Designing a minibinder against PhoU

The target is the phosphate-specific transport system accessory protein PhoU, from Betaproteobacteria.

Target sequence: MEHTSKQFEQELEAIRSTLLAMGGIVETQLERALEAIASGDRALVDAVVREDKRVNVMQMDIDRMGMETIAKRQPAAVDLRQILCTMQAANDLERIGDEIKKIAERAQQFQTNERFQSLRLNEVKHIGTLVTSMLKEALNAFARLDVIAAGEVIGRDSAVDEEFERIMRLLVTYMMEDPRAISAGIDVAFLAKAIERVADHTKNISEYVIHIVQGRDPRHAKSKL

Starting binder sequence: MKEEIKLRIKELEELIKILEKFLEEIEDDDDLGSDKHFRELKKEIKFMIESYEEELKELKKKQ

Backbone model:
Amino acid sequence: MEHTSKQFEQELEAIRSTLLAMGGIVETQLERALEAIASGDRALVDAVVREDKRVNVMQMDIDRMGMETIAKRQPAAVDLRQILCTMQAANDLERIGDEIKKIAERAQQFQTNERFQSLRLNEVKHIGTLVTSMLKEALNAFARLDVIAAGEVIGRDSAVDEEFERIMRLLVTYMMEDPRAISAGIDVAFLAKAIERVADHTKNISEYVIHIVQGRDPRHAKSKL
Amino acid sequence: MKEEIKLRIKELEELIKILEKFLEEIEDDDDLGSDKHFRELKKEIKFMIESYEEELKELKKKQ
Repeated sequence: MEHTSKQFEQELEAIRSTLLAMGGIVETQLERALEAIASGDRALVDAVVREDKRVNVMQMDIDRMGMETIAKRQPAAVDLRQILCTMQAANDLERIGDEIKKIAERAQQFQTNERFQSLRLNEVKHIGTLVTSMLKEALNAFARLDVIAAGEVIGRDSAVDEEFERIMRLLVTYMMEDPRAISAGIDVAFLAKAIERVADHTKNISEYVIHIVQGRDPRHAKSKL
Repeated sequence: MKEEIKLRIKELEELIKILEKFLEEIEDDDDLGSDKHFRELKKEIKFMIESYEEELKELKKKQ
């Protein structure tokens, strides 16, 4: 029971450190996938696909450790909330990994001297940069339980939504003006959507930070939108 | 025969095939199908397919 509080703290730290390690892998994966769009480098694609298996295993490990710790310790509401939110964050990281894999696989299909490669690069680069920054800051906020930083990440989701809207409108114009751009426009539509989905999951991770910290005050938890 | 007409027919058939595949990808993904921007993109793509099918029909009359 309470006499094993050091062991309980070690179990919580193992879950936390596994999530943060998983986050570091996913950050690297996103950078690799976005670079694959620019370079067409198949080695980057292969690395992303291979490392996604590690991300999936780590998510299952966090679930297992979380469930075992809950069953063994029957933690109080505060500690239970931390374990559950970390398990939820791992699920969102695994979903981010899935989206990154889709980005890499689509980049694998590009022709090396295709005339519209710059359309794909230009339209994806800015939204990719926004979301890469969001993911890094969300994971930093989770590591520090920094509610202010988490709130700032959540606020940046609207900028991603606006960029996605602009891209989608622009693609219709390019595809209608030059039918030769249709294939590249389709690529950009799917790439931009996958990146927008990464942002959605990133926002969820930041919301878990707020839930962990502010869930000790029911009025704050009830007032969240 | 008119090589230019044959080339344009082939081009239109390829474009229609690409656009139809894209529509199928959207339909196969429930999340894309519910996305407001992808629904609007779908409408524009269907309009483009109809336009290309009309041109294709006229060109085949000239063959």

All structures here, and all judgments of whether a change helps, harms or preserves binding, are computed rather than measured.

Round 1. The substitution is leucine 15 to tyrosine, in the binder's first helix, where the leucine rests against target Pro179. The modelled interaction gets stronger, and this design becomes the parent, the base for further changes. Tyr15 keeps the proline contact and also reaches target Ile182, so the larger ring probably helps by covering more nonpolar surface.

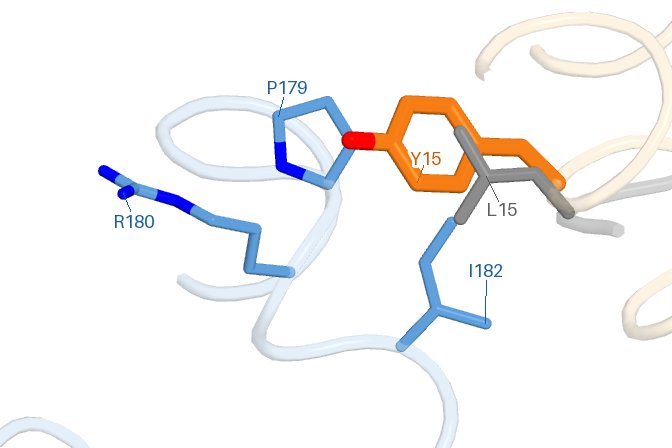
Leucine 15 to tyrosine near target Pro179, Arg180 and Ile182, with the old side chain gray, the new one orange and target residues blue. The close-ups each come from a single predicted structure, whose polar contacts are dashed; the discussion ignores those that don't recur across predictions.

Round 2. The binder's lysine 17 goes to alanine, aspartate 35 to serine and glutamine 63 to leucine. Only Asp35, in a loop, has a steady partner, forming a salt bridge with target Lys193. Predicted affinity is much lower, and the parent stays. Ser35 merely grazes target Phe164 and Lys193, while the other new residues stay off the interface. The lost charge pair is the likeliest cause, though it is not isolated here.

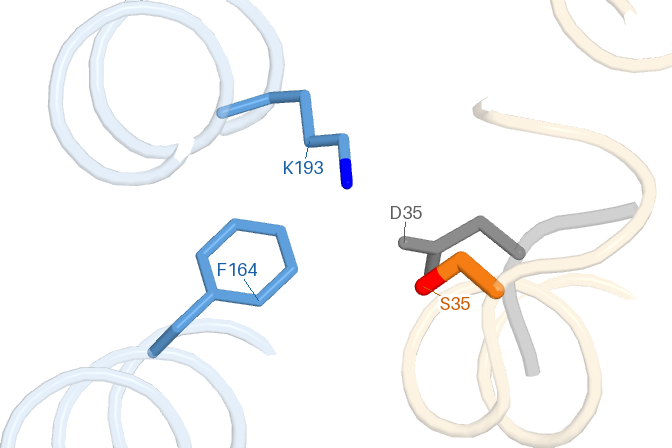
Aspartate 35 to serine, beside target Phe164 and Lys193.

Round 3. This variant changes phenylalanine 22 to methionine, aspartate 35 to glutamate and tyrosine 52 to isoleucine. In the parent, Phe22 lies against target Ile186 and Phe190, Asp35 pairs with Lys193, and Tyr52, in the third helix, touches Pro179. The predicted effect is strongly negative, and the variant is dropped. It has no reliable bound position, so contacts cannot show whether the lost rings or the longer acid are responsible.

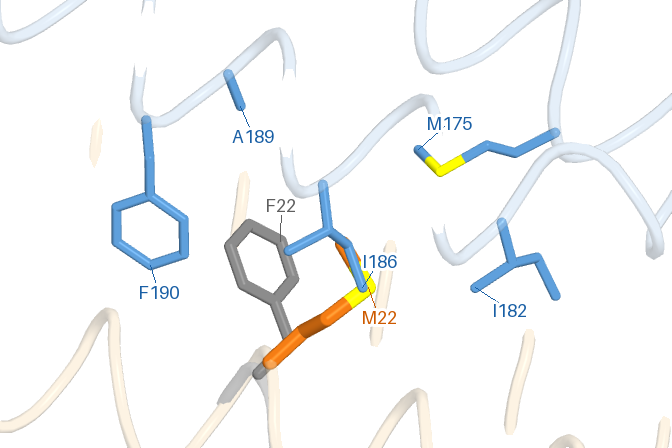
Phenylalanine 22 to methionine, overlaid on the parent's pose, near target Ile182, Ile186 and Phe190.

Round 4. The substitutions are aspartate 35 to glutamine, leucine 41 to tryptophan and methionine 48 to threonine. On the target, Asp35 pairs with Lys193, Leu41 touches Met168, and Met48 nestles against Met175, Met176 and Ile182. The variant is far less likely to bind, by the model, and is set aside. Its placement is uncertain; lost charge, added bulk or a shortened nonpolar side chain could each contribute.

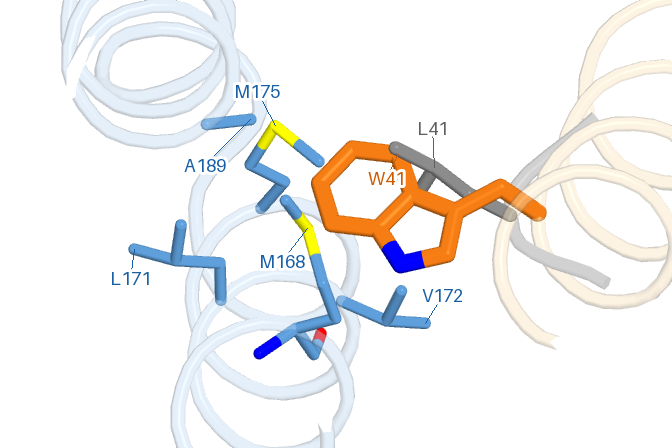
Leucine 41 to tryptophan, among target Met168, Leu171, Val172 and Met175.

Round 5. In the third helix, histidine 37 becomes glutamate, leucine 41 phenylalanine and tyrosine 52 valine. His37 lies against target Phe164, Glu165 and Met168, Leu41 against Met168, and Tyr52 against Pro179. The modelled interaction gets much weaker, so the parent is kept. Phe41 spreads over target Met168, Leu171, Val172, Met175 and Ala189, but Val52 loses the proline and Glu37 sits near target Glu165. Repulsion between these acids and the lost packing may outweigh the broader contact.

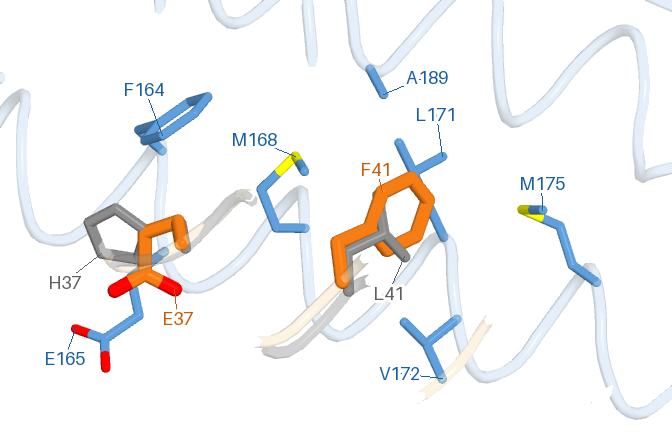
Leucine 41 to phenylalanine and histidine 37 to glutamate, near target Phe164, Glu165, Met168 and Val172.

Round 6. The sole substitution is aspartate 35 to serine, at the partner of target Lys193. Predicted affinity is much lower, and the change is discarded. Ser35 has no steady contact, and nearby binder residues shift: His37 leaves target Met168 and Phe38 leaves Ala189. In this parent the salt bridge appears to help seat the loop and the adjoining helix, and this substitution alone could account for round 2.

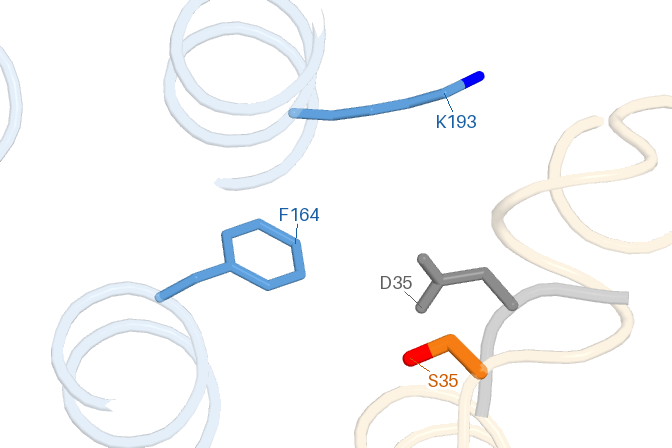
Aspartate 35 to serine, shown with target Phe164 and Lys193.

Round 7. Here glutamate 25 goes to leucine, aspartate 31 to alanine and glutamate 44 to phenylalanine. Glu25 touches target Phe190, Asp31 in the second helix forms a salt bridge with Arg197, and Glu44 touches Val172. The predicted effect is sharply negative, leaving the parent in place. The model cannot settle on a bound arrangement. Losing the arginine pairing or crowding position 44 are plausible but unseparated causes.

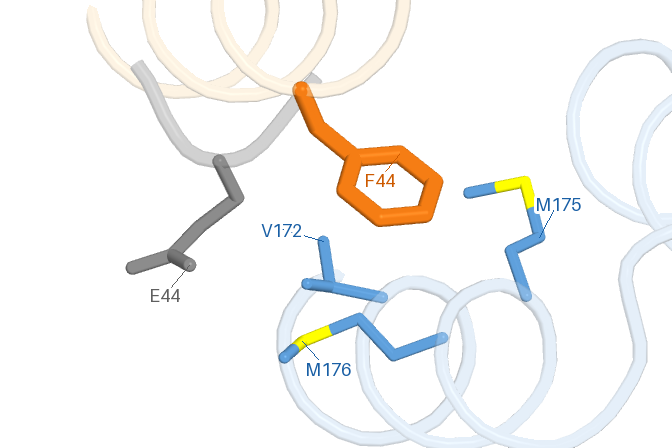
Glutamate 44 to phenylalanine, near target Val172, Met175 and Met176.

Round 8. The binder's tyrosine 52, which rests on target Pro179, changes to phenylalanine. Predicted affinity is about the same, and the parent keeps its tyrosine. Phe52 holds the proline and also touches target Ile182. The hydroxyl therefore seems dispensable, with the ring supplying the contact.

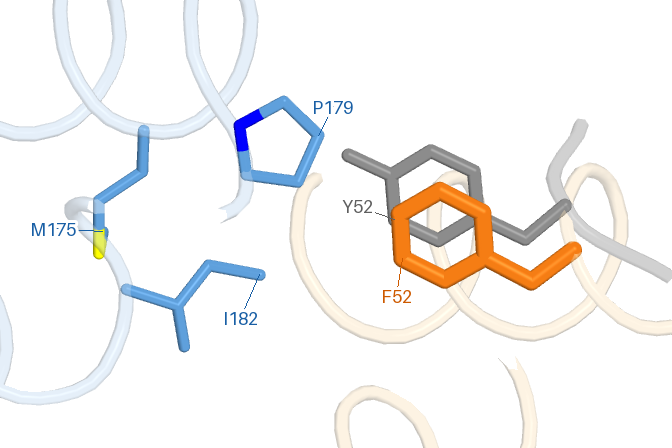
Tyrosine 52 to phenylalanine, near target Met175, Pro179 and Ile182.

Round 9. The variant carries leucine 19 to lysine, lysine 36 to glutamate and leucine 41 to isoleucine. Leu19 sits against target Ile182 and Leu41 against Met168, while Lys36 has no steady partner. By the model, binding becomes far less likely, and nothing is retained. No dependable complex emerges. Burying a lysine against a nonpolar patch is generally costly, making position 19 a suspect, though only by inference.

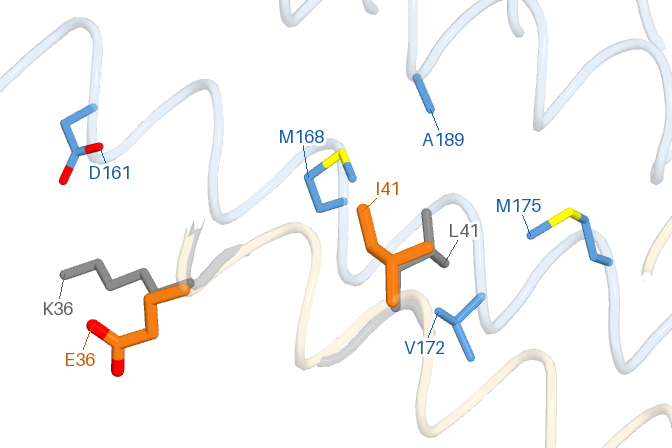
Leucine 41 to isoleucine and lysine 36 to glutamate, overlaid on the parent's pose, near target Asp161, Met168 and Val172.

Round 10. In the first helix, lysine 10 becomes alanine, leucine 23 isoleucine and glutamate 25 glutamine. Only Glu25 touches the target, at Phe190. Predicted affinity is higher, and the variant becomes the parent. Gln25 keeps that contact, and Ala10 and Ile23 remain off the interface. A neutral amide may suit the aromatic neighbour better than an acid, but the contacts do not explain the gain.

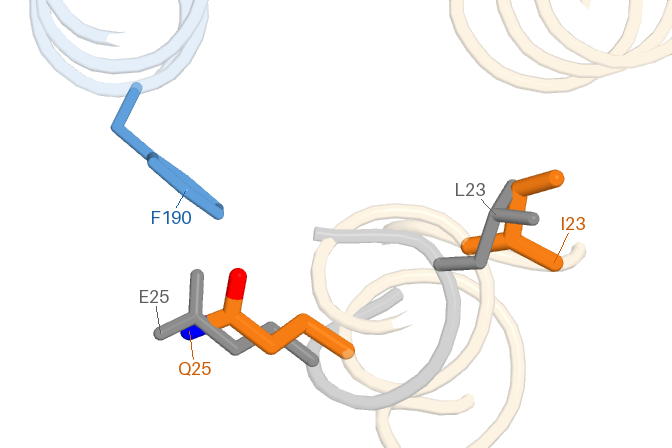
Glutamate 25 to glutamine and leucine 23 to isoleucine, with target Phe190.

Round 11. The third helix receives histidine 37 to glycine, glutamate 44 to alanine and isoleucine 45 to serine. His37 now hydrogen-bonds to target Asp161 and lies against Phe164 and Glu165; Glu44 touches Val172, and Ile45 has no steady partner. The modelled interaction gets stronger, and all three substitutions pass into the parent. Gly37 only brushes target Met168, Ala44 meets Met176, and Ser45 stays clear. Binder Leu41 gains target Leu171 and Val172, and Asp35 gains Phe164. Smaller side chains may let the helix settle more snugly, though none can be credited alone.

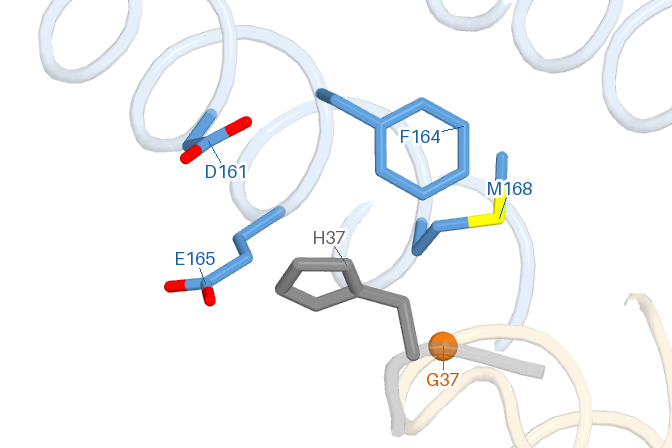
Histidine 37 to glycine, near target Asp161, Phe164, Glu165 and Met168.

Round 12. The substitution is lysine 60 to arginine, near the binder's C-terminus and without steady target contact. The predicted effect is neutral, so the parent stands. Arg60 also stays clear of the target and preserves the charge, which probably explains the tolerance.

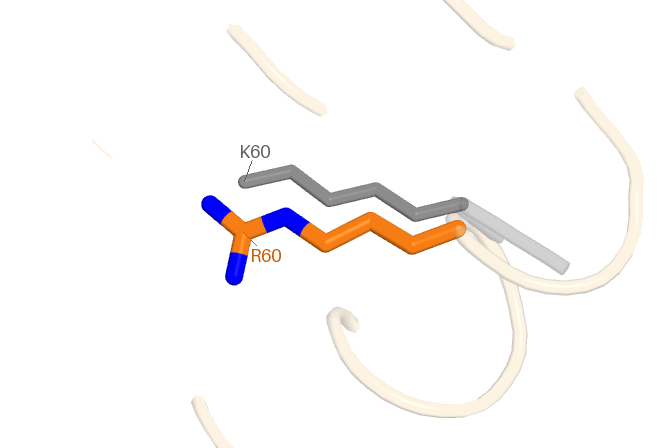
Lysine 60 to arginine, with no target residue near enough to draw.

Round 13. This round changes alanine 10 to lysine, tyrosine 15 to tryptophan and glutamate 40 to phenylalanine. Ala10 is off the interface, Tyr15 covers target Pro179 and Ile182, and Glu40 grazes Val172. The modelled interaction is essentially unchanged, and the parent remains. Trp15 covers the same residues, Lys10 touches none, and Phe40 lies against target Arg169 and Val172. Either ring seems adequate at position 15.

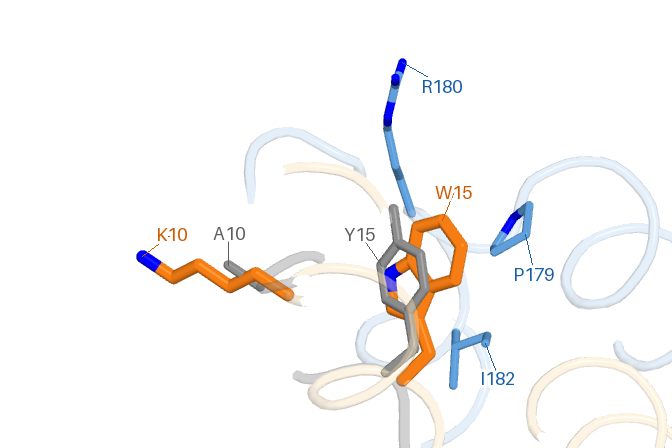
Tyrosine 15 to tryptophan and alanine 10 to lysine, with target Pro179, Arg180 and Ile182.

Round 14. The substitutions are isoleucine 18 to lysine, leucine 41 to valine and phenylalanine 47 to isoleucine. Ile18 skims target Ile182 and Ile186, Leu41 meets Leu171 and Val172, and Phe47 rests on Met176. Predicted affinity holds level, and the variant is not adopted. Lys18 lies along target Ile182 and hydrogen-bonds to Ser183, Val41 touches Met168 and Val172, and Ile47 hardly reaches Met176. Gains and losses may cancel.

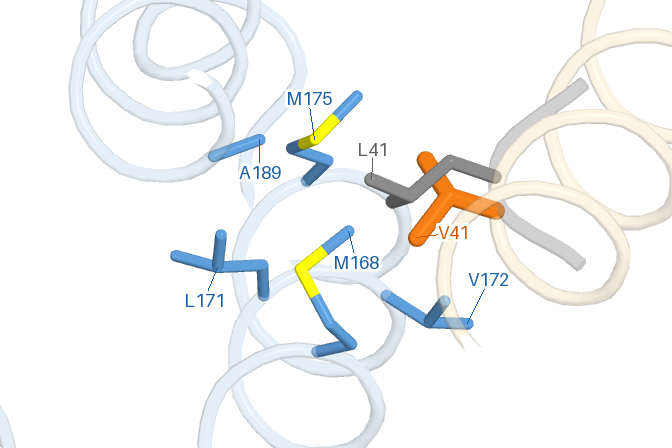
Leucine 41 to valine, among target Met168, Leu171, Val172 and Met175.

Round 15. Now phenylalanine 22 becomes leucine, aspartate 35 serine and glutamate 40 leucine. Phe22 covers target Ile186 and Phe190, and Glu40 grazes Val172. Asp35 touches Phe164 and pairs with Lys193, but also lies near the target's like-charged Glu196. The variant is about as likely to bind, by the model, and the parent is kept. Leu22 preserves the packing, Leu40 meets target Arg169 and Val172, and Ser35 loses the salt bridge. Why does serine cost so much in round 6 but pass here? Relief of repulsion may compensate, as may a new hydrogen bond from the binder's Gly37 backbone to target Glu165.

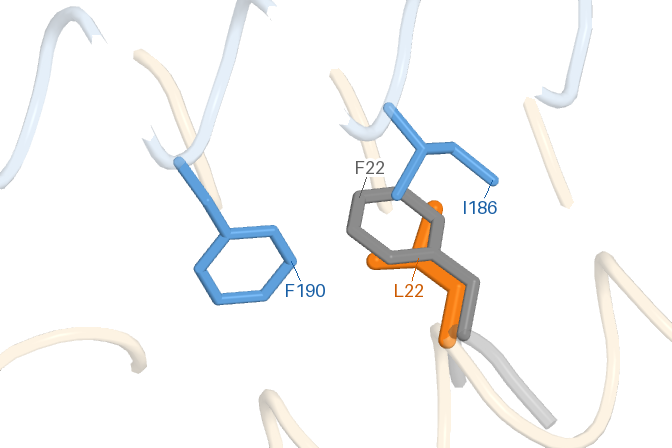
Phenylalanine 22 to leucine, beside target Ile186 and Phe190.

Round 16. The variant has phenylalanine 38 to leucine, glutamate 40 to isoleucine and serine 45 to leucine. Phe38 sits among target Phe164, Met168, Ala189, Phe190 and Lys193; Glu40 grazes Val172, and Ser45 has no steady partner. The predicted effect is negative, so the parent stays. Leu38 retains only Phe164 and Lys193, and binder Leu32 loses target Phe190. Ile40 reaches target Arg169 and Leu45 reaches Met175, but these gains probably cannot offset the underfilled site at 38.

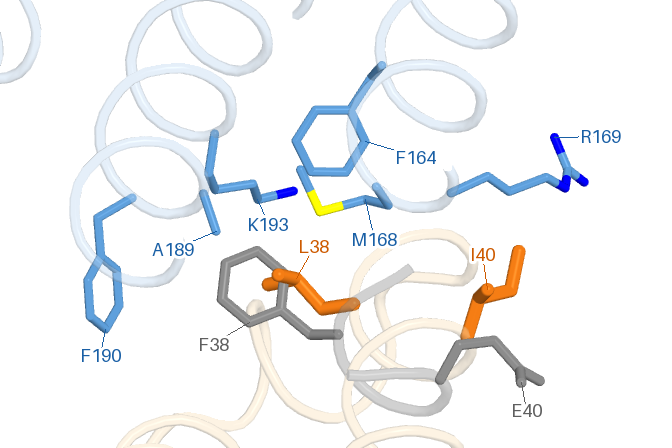
Phenylalanine 38 to leucine and glutamate 40 to isoleucine, near target Phe164, Met168, Arg169, Phe190 and Lys193.

The best design is that of round 11, which also carries the substitutions of rounds 1 and 10. Its predicted affinity is much higher than the starting binder's, and its interface is modelled with confidence.

Final binder sequence: MKEEIKLRIAELEEYIKILEKFIEQIEDDDDLGSDKGFRELKKASKFMIESYEEELKELKKKQ

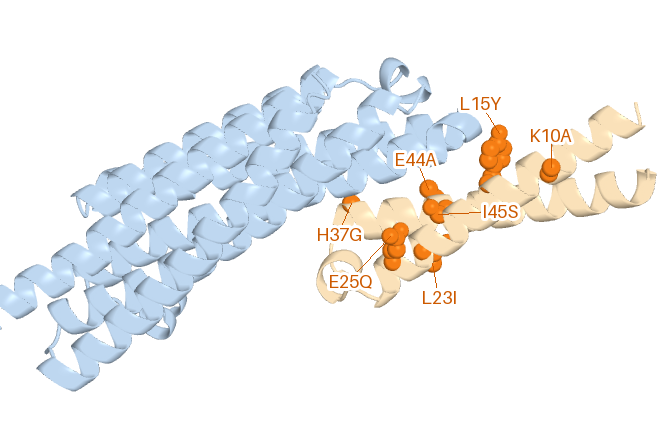
The final complex, with the target pale blue, the binder pale orange and side chains that differ from the start as orange spheres.

The predictions favor a binder that covers PhoU's nonpolar helical face. A large ring at binder position 15 suits target Pro179 and Ile182, the one gain traced to a single substitution, and tyrosine or phenylalanine serves at 52. Binder Leu19 and Met48 supply nonpolar packing around target Ile182, Met175 and Met176. Position 22 takes phenylalanine or leucine against target Ile186 and Phe190, while Phe38 appears to need its ring to span target Phe164, Met168 and Phe190. Leucine or valine fits at 41, and small residues at 37, 44 and 45 are favored as a group.

At the charged edge, the predictions favor binder aspartates at 29, 31 and 35 facing target Arg197 and Lys193, although the need for Asp35 depends on its surroundings. The changes to avoid, each seen only alongside others, are a charge at binder position 19, an acid at 37 beside target Glu165, bulky rings at 41 or 44, and smaller side chains at 38, 48 or 52.